Student: The target is a CehA/McbA family metallohydrolase from Armatimonadota, possibly just one domain of it.

Its sequence is: MSAKLISPYLTSGYEWLRGNLHTHTTRSDGSQDPEPTARMYADAGYGFLCISDHDTLTWPIAGPDGLVLIPGLEVAGGPHILAVNVERPIGKDQSRQAVIDEAVAAGGIAVLNHPNWGFDFNHFPQDQLEALRGHVGIEIYNGVVDALEGSALATDRWDQLLSRGLHAWGFAHDDLHDERLFARGWLMAQVTERTRDGVIEALRRGRFYASTGVDIRRITVRADTISIEAPRAQRIRFIGAWGRLLHEADDWEAGYRIGGREGAYVRIECLGRGGRCAWSQPIYIVREDDDQAEGGR

The starting minibinder, 83 residues long, is: MSREEVLERIREIIEEVKRRYPDDPLRMVRELRERLTRLLEANRDVPGDKRARAVVKLDEGRINIGVVTKDGYILLLFVVEYR

This is the structural model for those sequences.
């Protein structure tokens, strides 16, 4: 049997652009006005930002040159859904599937937020995560959950989805409410143009990684081998179906050759000092004798 | 109490607990949880959601305090540095 690796990542012709999609301001429950918030992110070297206040559209926003501003909102009324690249509000008093459908119909993307928030680690029940369709992914790290309650990480939920053949990109966000809790989780996107369309295209295609403080320099797929460089990583872990540890290296660079133990995907965790991490998107595995319909829905 | 009076009382409780237990962050967390929960239960209509709750979490070098509605709004967020 031969296998084909399907990587979302570009090998050339891009730049890594840092961004955050989950941001609250005084237009909902954050502490800082929209324009100072945009300036704060720009001053810290961010290249894209979505101000995504609860249940209202904070748009248009006057922002610094060089920062790609993206309209959006966080839709409550149930487990929270981030609607990004939408230019009109989406009502919260409807089903979660209807919220997603409305975001997609508007030309946007939807992300399912912080599944492990709360005392019971169940803000987004797993059966709902597995039943919803049309979104691009889930939050696997959330800065407010890290600061307040629940589990900031949702890689357990992510591995369950991926292992059941449900495609989802992994997102890390600040969920900014207070400027003292700024820059805790972010995205690094491979963009070919520094524009809203360029950023959204990268996000749709999974051309990004999630980070809480580790930088990935490069992810490369050649034949049956995945290679990664993350210069300040202390450990790199290759993870397959159901969270199985396939290979681990105590190094800032590593490679992994697939051999059949992976299930449908491999994702990479790069571990740095102080619990900081970077998470690659899944690299999917298609085997010659498999039906091509297995992960598509 | 009015909304402003509840908010002022929350700030007072934070300062009282911080002064009383400056070197004992676990005790600060316990006291804050207890006192803020009691205050919010006695004033359930002030946050705009009758089931708003206090969330208190010890973080490295900090105590983070949130007043969170059932619908997931964060009405207040305080960060207390400690030694």
């Amino acid at each position: 049997m031969s296998a084909k690796l399907i990587s979302p990542y570009l090998t050339s012709g891009y730049e890594w652009l840092r961004g955050n999609l989950h941001t609250h301001t005084t237009r909902s429950d954050g502490s800082q006005d929209p324009e100072p918030t945009a300036r704060m992110y720009a001053d810290a070297g961010y290249g894209f930002l979505c101000i995504s206040d609860h249940d209202t559209l904070t748009w248009p926003i006057a922002g610094p040159d060089g920062l790609v501003l993206i309209p959006g909102l966080e839709v409550a009324g149930g487990p929270h859904i981030l609607a990004v690249n939408v230019e009109r509000p989406i009502g919260k008093d409807q089903s979660r599937q209807a919220v997603i459908d409305e975001a997609v119909a508007a030309g946007g993307i939807a992300v399912l937020n912080h599944p492990n928030w709360g005392f019971d680690f169940n803000h987004f029940p797993q059966d709902q995560l597995e039943a919803l369709r049309g979104h691009v992914g889930i939050e696997i790290y959330n800065g407010v959950v890290d600061a307040l309650e629940g589990s900031a990480l949702a890689t357990d939920r992510w591995d369950q989805l991926l292992s059941r053949g449900l495609h989802a990109w992994g997102f890390a966000h600040d969920d900014l409410h207070d400027e003292r809790l700024f820059a805790r989780g972010w995205l690094m996107a491979q963009v070919t143009e520094r524009t809203r369309d360029g950023v959204i295209e990268a996000l749709r295609r999974g051309r990004f990684y999630a980070s809480t403080g580790v930088d990935i320099r490069r992810i490369t797929v050649r034949a049956d081998t995945i290679s990664i460089e993350a210069p300040r990583a202390q450990r790199i872990r290759f993870i397959g179906a159901w969270g199985r540890l396939l290979h681990e290296a105590d190094d800032w660079e590593a490679g992994y050759r697939i051999g059949g133990r992976e299930g449908a995907y491999v994702r990479i965790e790069c571990l740095g000092r102080g619990g900081r991490c970077a998470w690659s998107q899944p690299i999917y595995i298609v085997r010659e004798d498999d039906d091509q319909a297995e992960g598509g829905r | 109490m009015s909304r402003e009076e509840v908010l002022e009382r929350i700030r007072e409780i934070i300062e009282e607990v911080k002064r009383r237990y400056p070197d004992d962050p676990l005790r600060m967390v316990r006291e804050l949880r207890e006192r803020l929960t009691r205050l919010l239960e006695a004033n359930r209509d002030v946050p705009g959601d009758k089931r708003a709750r206090a969330v208190v979490k010890l973080d490295e070098g900090r105590i983070n305090i949130g007043v969170v509605t059932k619908d997931g709004y964060i009405l207040l967020l305080f960060v207390v540095e400690y030694r």

Where does it sit?

Tutor: On a site made mostly of loops, where the target's hydrophobic Trp117, Leu148 and Leu181 lie among histidines and charged residues. All structures and binding effects here are computed, not measured, and may be mistaken.

Student: What does the binder variant Asp71→Glu/Leu77→Phe do?

Tutor: It comes out ahead in the prediction and becomes the parent, the design to build on and compare against. On strand 3, Phe77 meets the same target residues as leucine: Leu148, Asp178 and Leu181. Loop residue 71 keeps its backbone hydrogen bond to target His80, and binder Arg62 gains one to the backbone of target Arg180. The larger ring may fill its patch better, though neither mutation is tested alone.

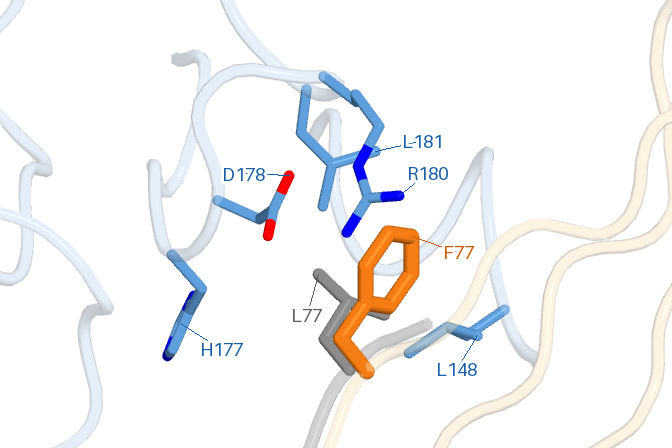
Leu77→Phe beside target Leu148, Asp178 and Leu181, with the old side chain gray, the new one orange and target residues blue. Only one of the repeated predictions is pictured each time, with dashes for its possible hydrogen bonds; the text follows the consensus of the predictions, so the two can differ.

Student: And Glu60→Asp/Phe77→Leu?

Tutor: Computed binding goes down, so the parent stays. Loop residue 60 has no lasting target contact either way. Leu77 keeps the ring's partners and binder Val79 gains target Leu181, but Arg62 loses its hydrogen bond and binder Tyr73 leaves target Asp29. This again suggests phenylalanine suits position 77.

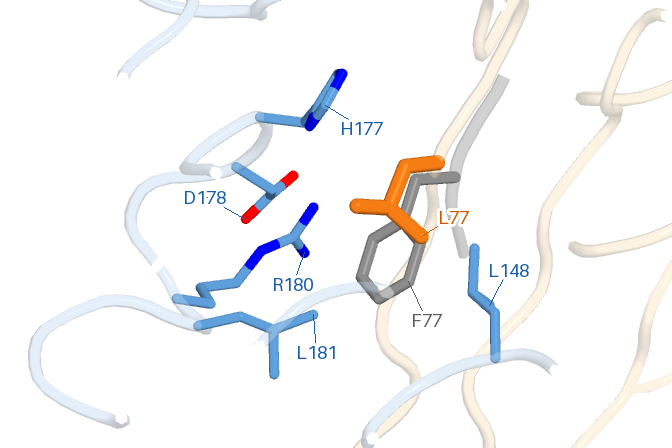
Phe77→Leu beside target Leu148, Asp178 and Leu181.

Student: What about Val68→Ala/Phe77→His?

Tutor: The predicted effect is strongly negative, and the binder cannot be placed reliably. In the parent, Val68 on strand 2 grazes target Trp117. Shortening it while making the ring at 77 more polar probably weakens hydrophobic packing.

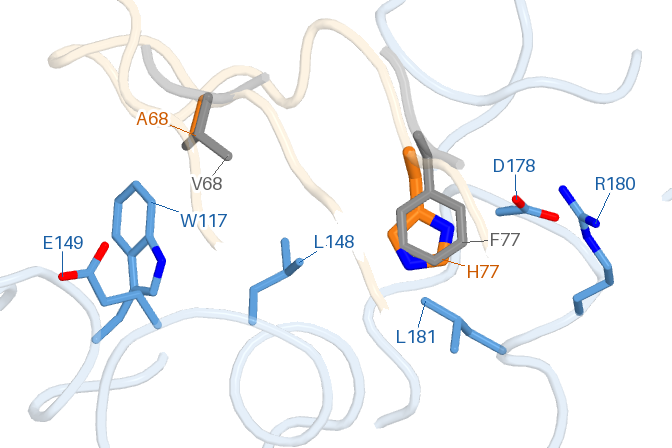
Val68→Ala and Phe77→His with target Trp117, Leu148 and Leu181.

Student: How does Gly66→Leu/Tyr73→Leu fare?

Tutor: It falls far behind in the prediction, with no dependable pose. Gly66 on strand 2 just brushes target Leu148, so a side chain might crowd it. The binder's loop residue Tyr73 rests against target Asp29 and His54 and hydrogen-bonds to Asp55, which a leucine side chain cannot do.

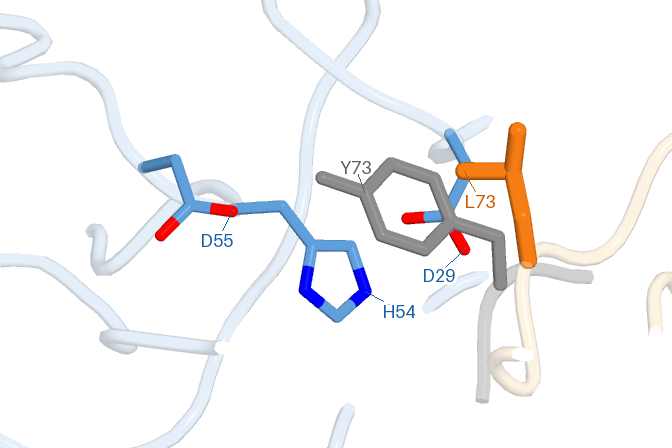
Tyr73→Leu beside target Asp29, His54 and Asp55.

Student: And Asn64→Val/Ile74→Arg?

Tutor: This pair is predicted to be very harmful, leaving the placement uncertain. Asn64 on strand 2 hydrogen-bonds to the backbone of target Ala147, and valine lacks the amide for that. Loop residue Ile74 lies against target Val144, Leu148 and His177, a largely nonpolar spot that may resist a charge.

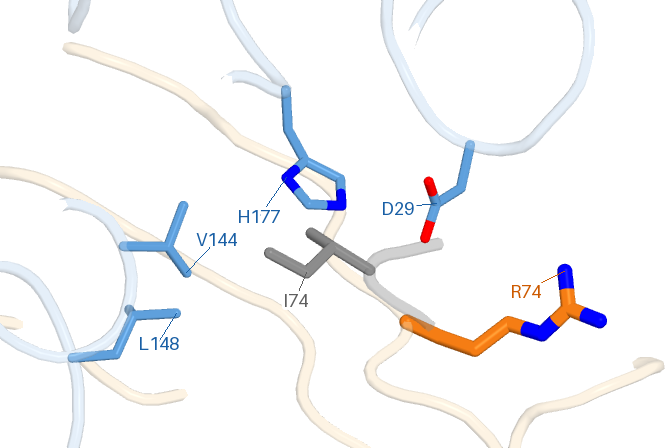
Ile74→Arg among target Asp29, Val144, Leu148 and His177.

Student: What happens with Lys57→Trp/Tyr73→Arg?

Tutor: Computed binding drops sharply, and no trustworthy arrangement emerges. Lys57 on strand 1 runs along target Ala147 and Leu148 and hydrogen-bonds to the backbone of Asp146. A bulky indole may not reproduce that reach, and arginine may replace Tyr73's ring poorly despite the nearby aspartates.

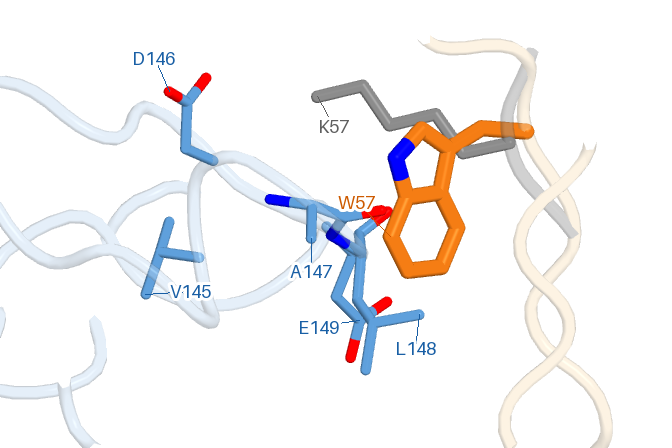
Lys57→Trp laid onto the parent's pose, near target Asp146, Ala147 and Leu148.

Student: And Arg53→Tyr/Arg62→Val?

Tutor: It is predicted to be harmless but no real gain, so the parent stays. On strand 1, Tyr53 trades a salt bridge with target Glu149 for a hydrogen bond and packing. On strand 2, Val62 gives up the bond to target Arg180 but removes a positive charge near target Arg184. These exchanges may cancel.

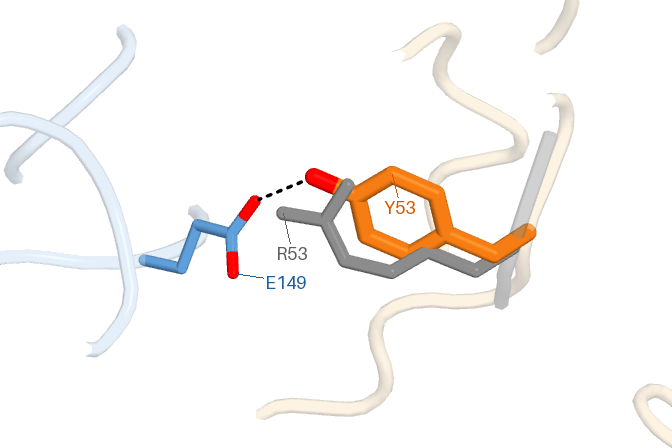
Arg53→Tyr beside target Glu149.

Student: What about Val68→Ile/Phe78→Asp?

Tutor: Computed binding goes up, making this the parent. Ile68 settles against target Trp117, which valine only grazes. On strand 3, Asp78 forms a salt bridge with target Arg180, where phenylalanine has no stable contact. Either gain, or both, may outweigh losing Arg62's hydrogen bond and the salt bridge from binder Asp59 to target Arg184.

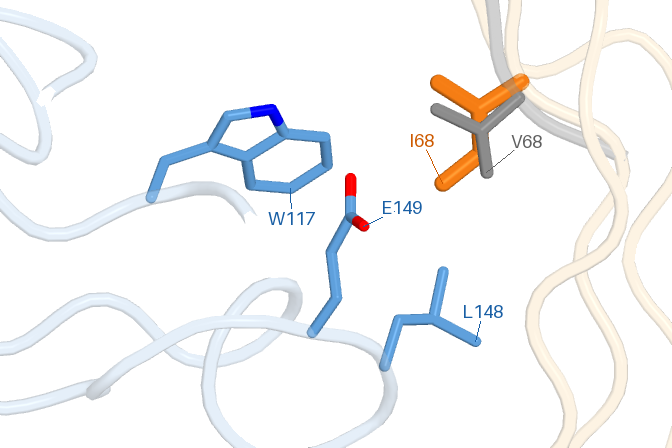
Val68→Ile with target Trp117, Leu148 and Glu149.

Student: How about Asp59→Asn/Ile68→Ala?

Tutor: It comes out far behind in the prediction, without a credible pose. Asp59 on strand 1 has no regular partner in this parent, so suspicion falls on Ala68, probably too short to reach target Trp117.

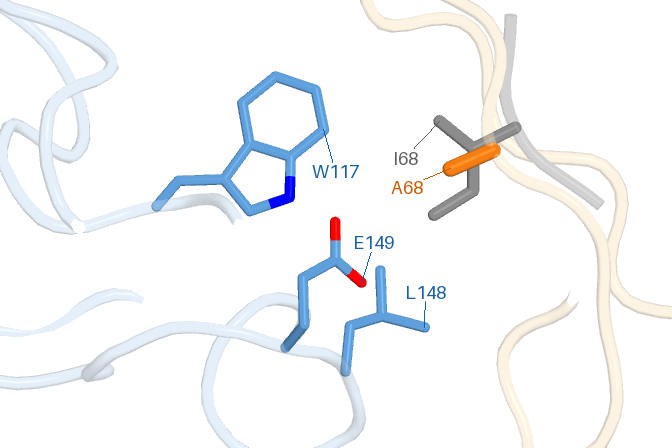
Ile68→Ala with target Trp117, Leu148 and Glu149.

Student: And Ile65→Ala/Val79→Phe?

Tutor: The predicted effect is large and negative. Position 65 on strand 2 loses only a faint touch on target Leu148, while Phe79 on strand 3 leans on target Arg180 as valine does. The contacts don't explain so large a drop.

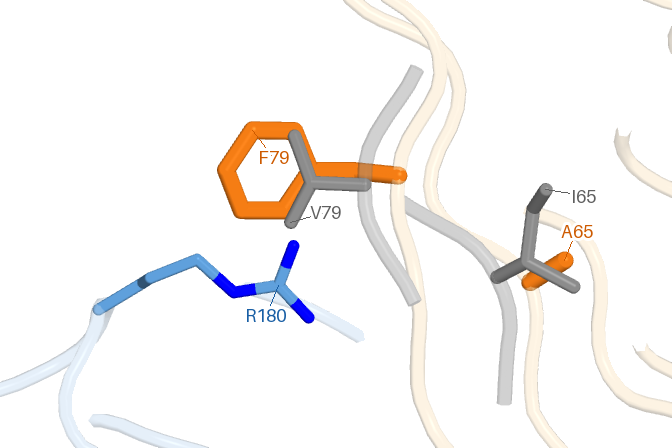
Ile65→Ala and Val79→Phe with target Arg180.

Student: What does Ile68→Phe/Val79→Asp do?

Tutor: Computed binding falls steeply, and the binder's position is unresolved. Phenylalanine may be too bulky beside target Trp117. Aspartate could in principle pair with target Arg180, but it sacrifices the nonpolar surface valine offers that residue.

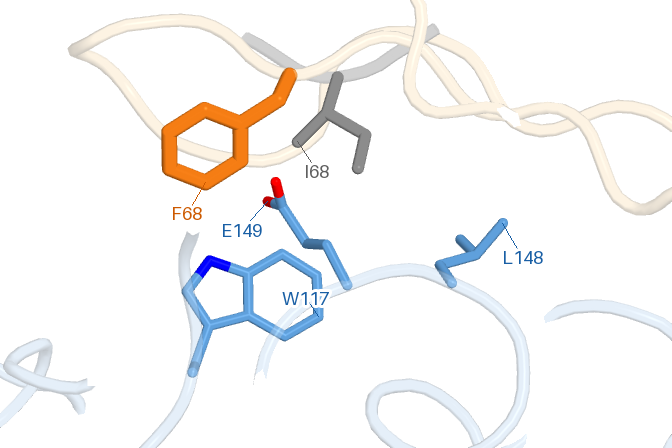
Ile68→Phe laid onto the parent's pose, near target Trp117, Leu148 and Glu149.

Student: And Lys57→Met/Ile74→His?

Tutor: The variant is predicted to be very harmful, and it docks differently. Met57 loses lysine's bond to the backbone of target Asp146 and lies against Trp117, Val144, Leu148 and His177. Binder position 74 leaves target Asp29 and His177, instead bonding to that backbone and touching Ala147. The original pair may help set the binder's orientation.

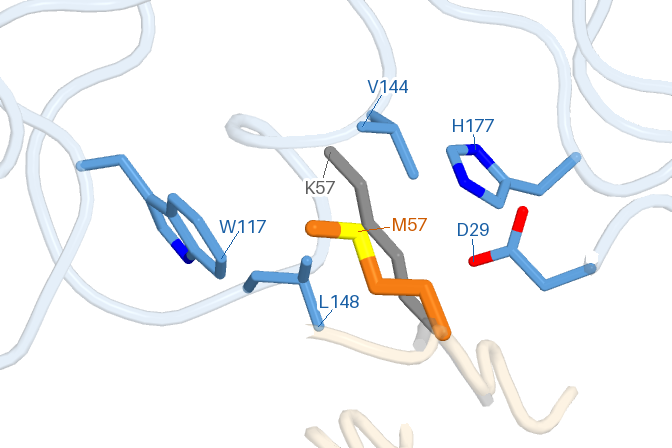
Lys57→Met with the parent laid onto the new pose, near target Trp117, Val144, Leu148 and His177.

Student: What about Asn64→Ser/Ile68→Gly?

Tutor: The prediction puts it far behind, with no convincing placement. Serine may be too short for asparagine's bond to target Ala147. Glycine offers target Trp117 no side chain and may also loosen the strand.

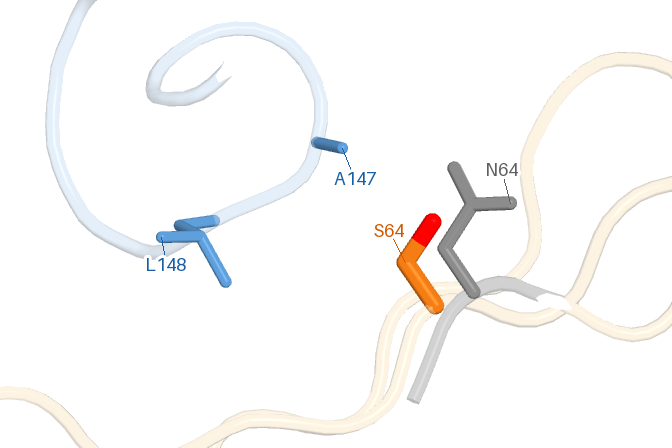
Asn64→Ser beside target Ala147 and Leu148.

Student: And Ile10→Val/Ile74→Leu?

Tutor: The predicted effect is positive, and both mutations are kept. Position 10 in helix 1 makes no persistent target contact before or after. Leu74 retains the backbone hydrogen bond to target Asp29 and the packing against His177, and adds Leu148. Its different branching plausibly fits better, though Val10 could contribute.

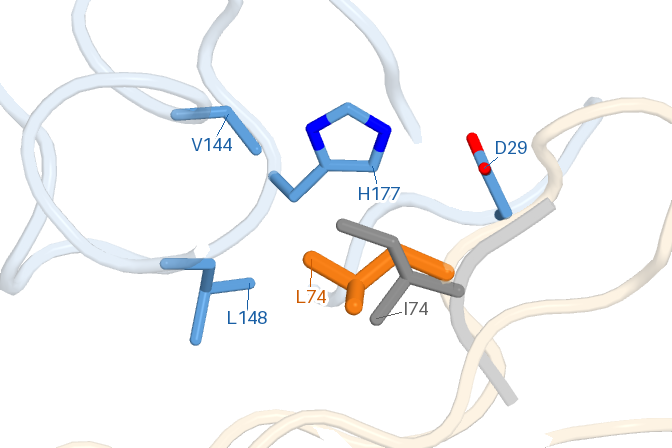
Ile74→Leu among target Asp29, Val144, Leu148 and His177.

Student: Which design is best overall?

Tutor: The one carrying Ile10→Val/Val68→Ile/Asp71→Glu/Ile74→Leu/Leu77→Phe/Phe78→Asp, which is far ahead of the start in the prediction and has a confidently modelled interface.

Its sequence is: MSREEVLERVREIIEEVKRRYPDDPLRMVRELRERLTRLLEANRDVPGDKRARAVVKLDEGRINIGVITKEGYLLLFDVVEYR

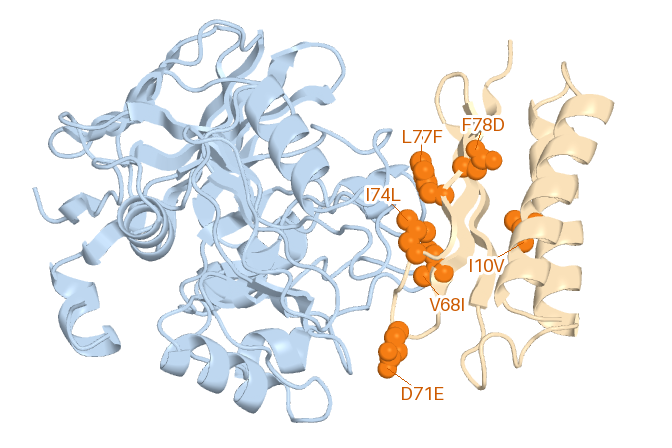
The final complex, with the target pale blue, the binder pale orange and side chains that differ from the start as orange spheres.

Student: So what does this target want from a binder?

Tutor: The predictions favor closely fitted hydrophobic side chains: isoleucine at 68 against target Trp117, leucine at 74 against target Leu148 and His177, and phenylalanine at 77 against target Leu148 and Leu181.

Around these they favor polar anchors. Binder Lys57 and Asn64 bond to the target backbone at Asp146 and Ala147, Tyr73 bonds to target Asp55, and Asp78 pairs with target Arg180. Binder positions 53 and 62 look more tolerant.

They disfavor variants that shrink position 68 or make it aromatic, put polar or charged side chains at 74 or 77, or replace Lys57, Asn64 or Tyr73. The substitutions at 65, 66 and 79 also appear only in much poorer variants. Because the mutations come in pairs, each single-position preference remains an inference.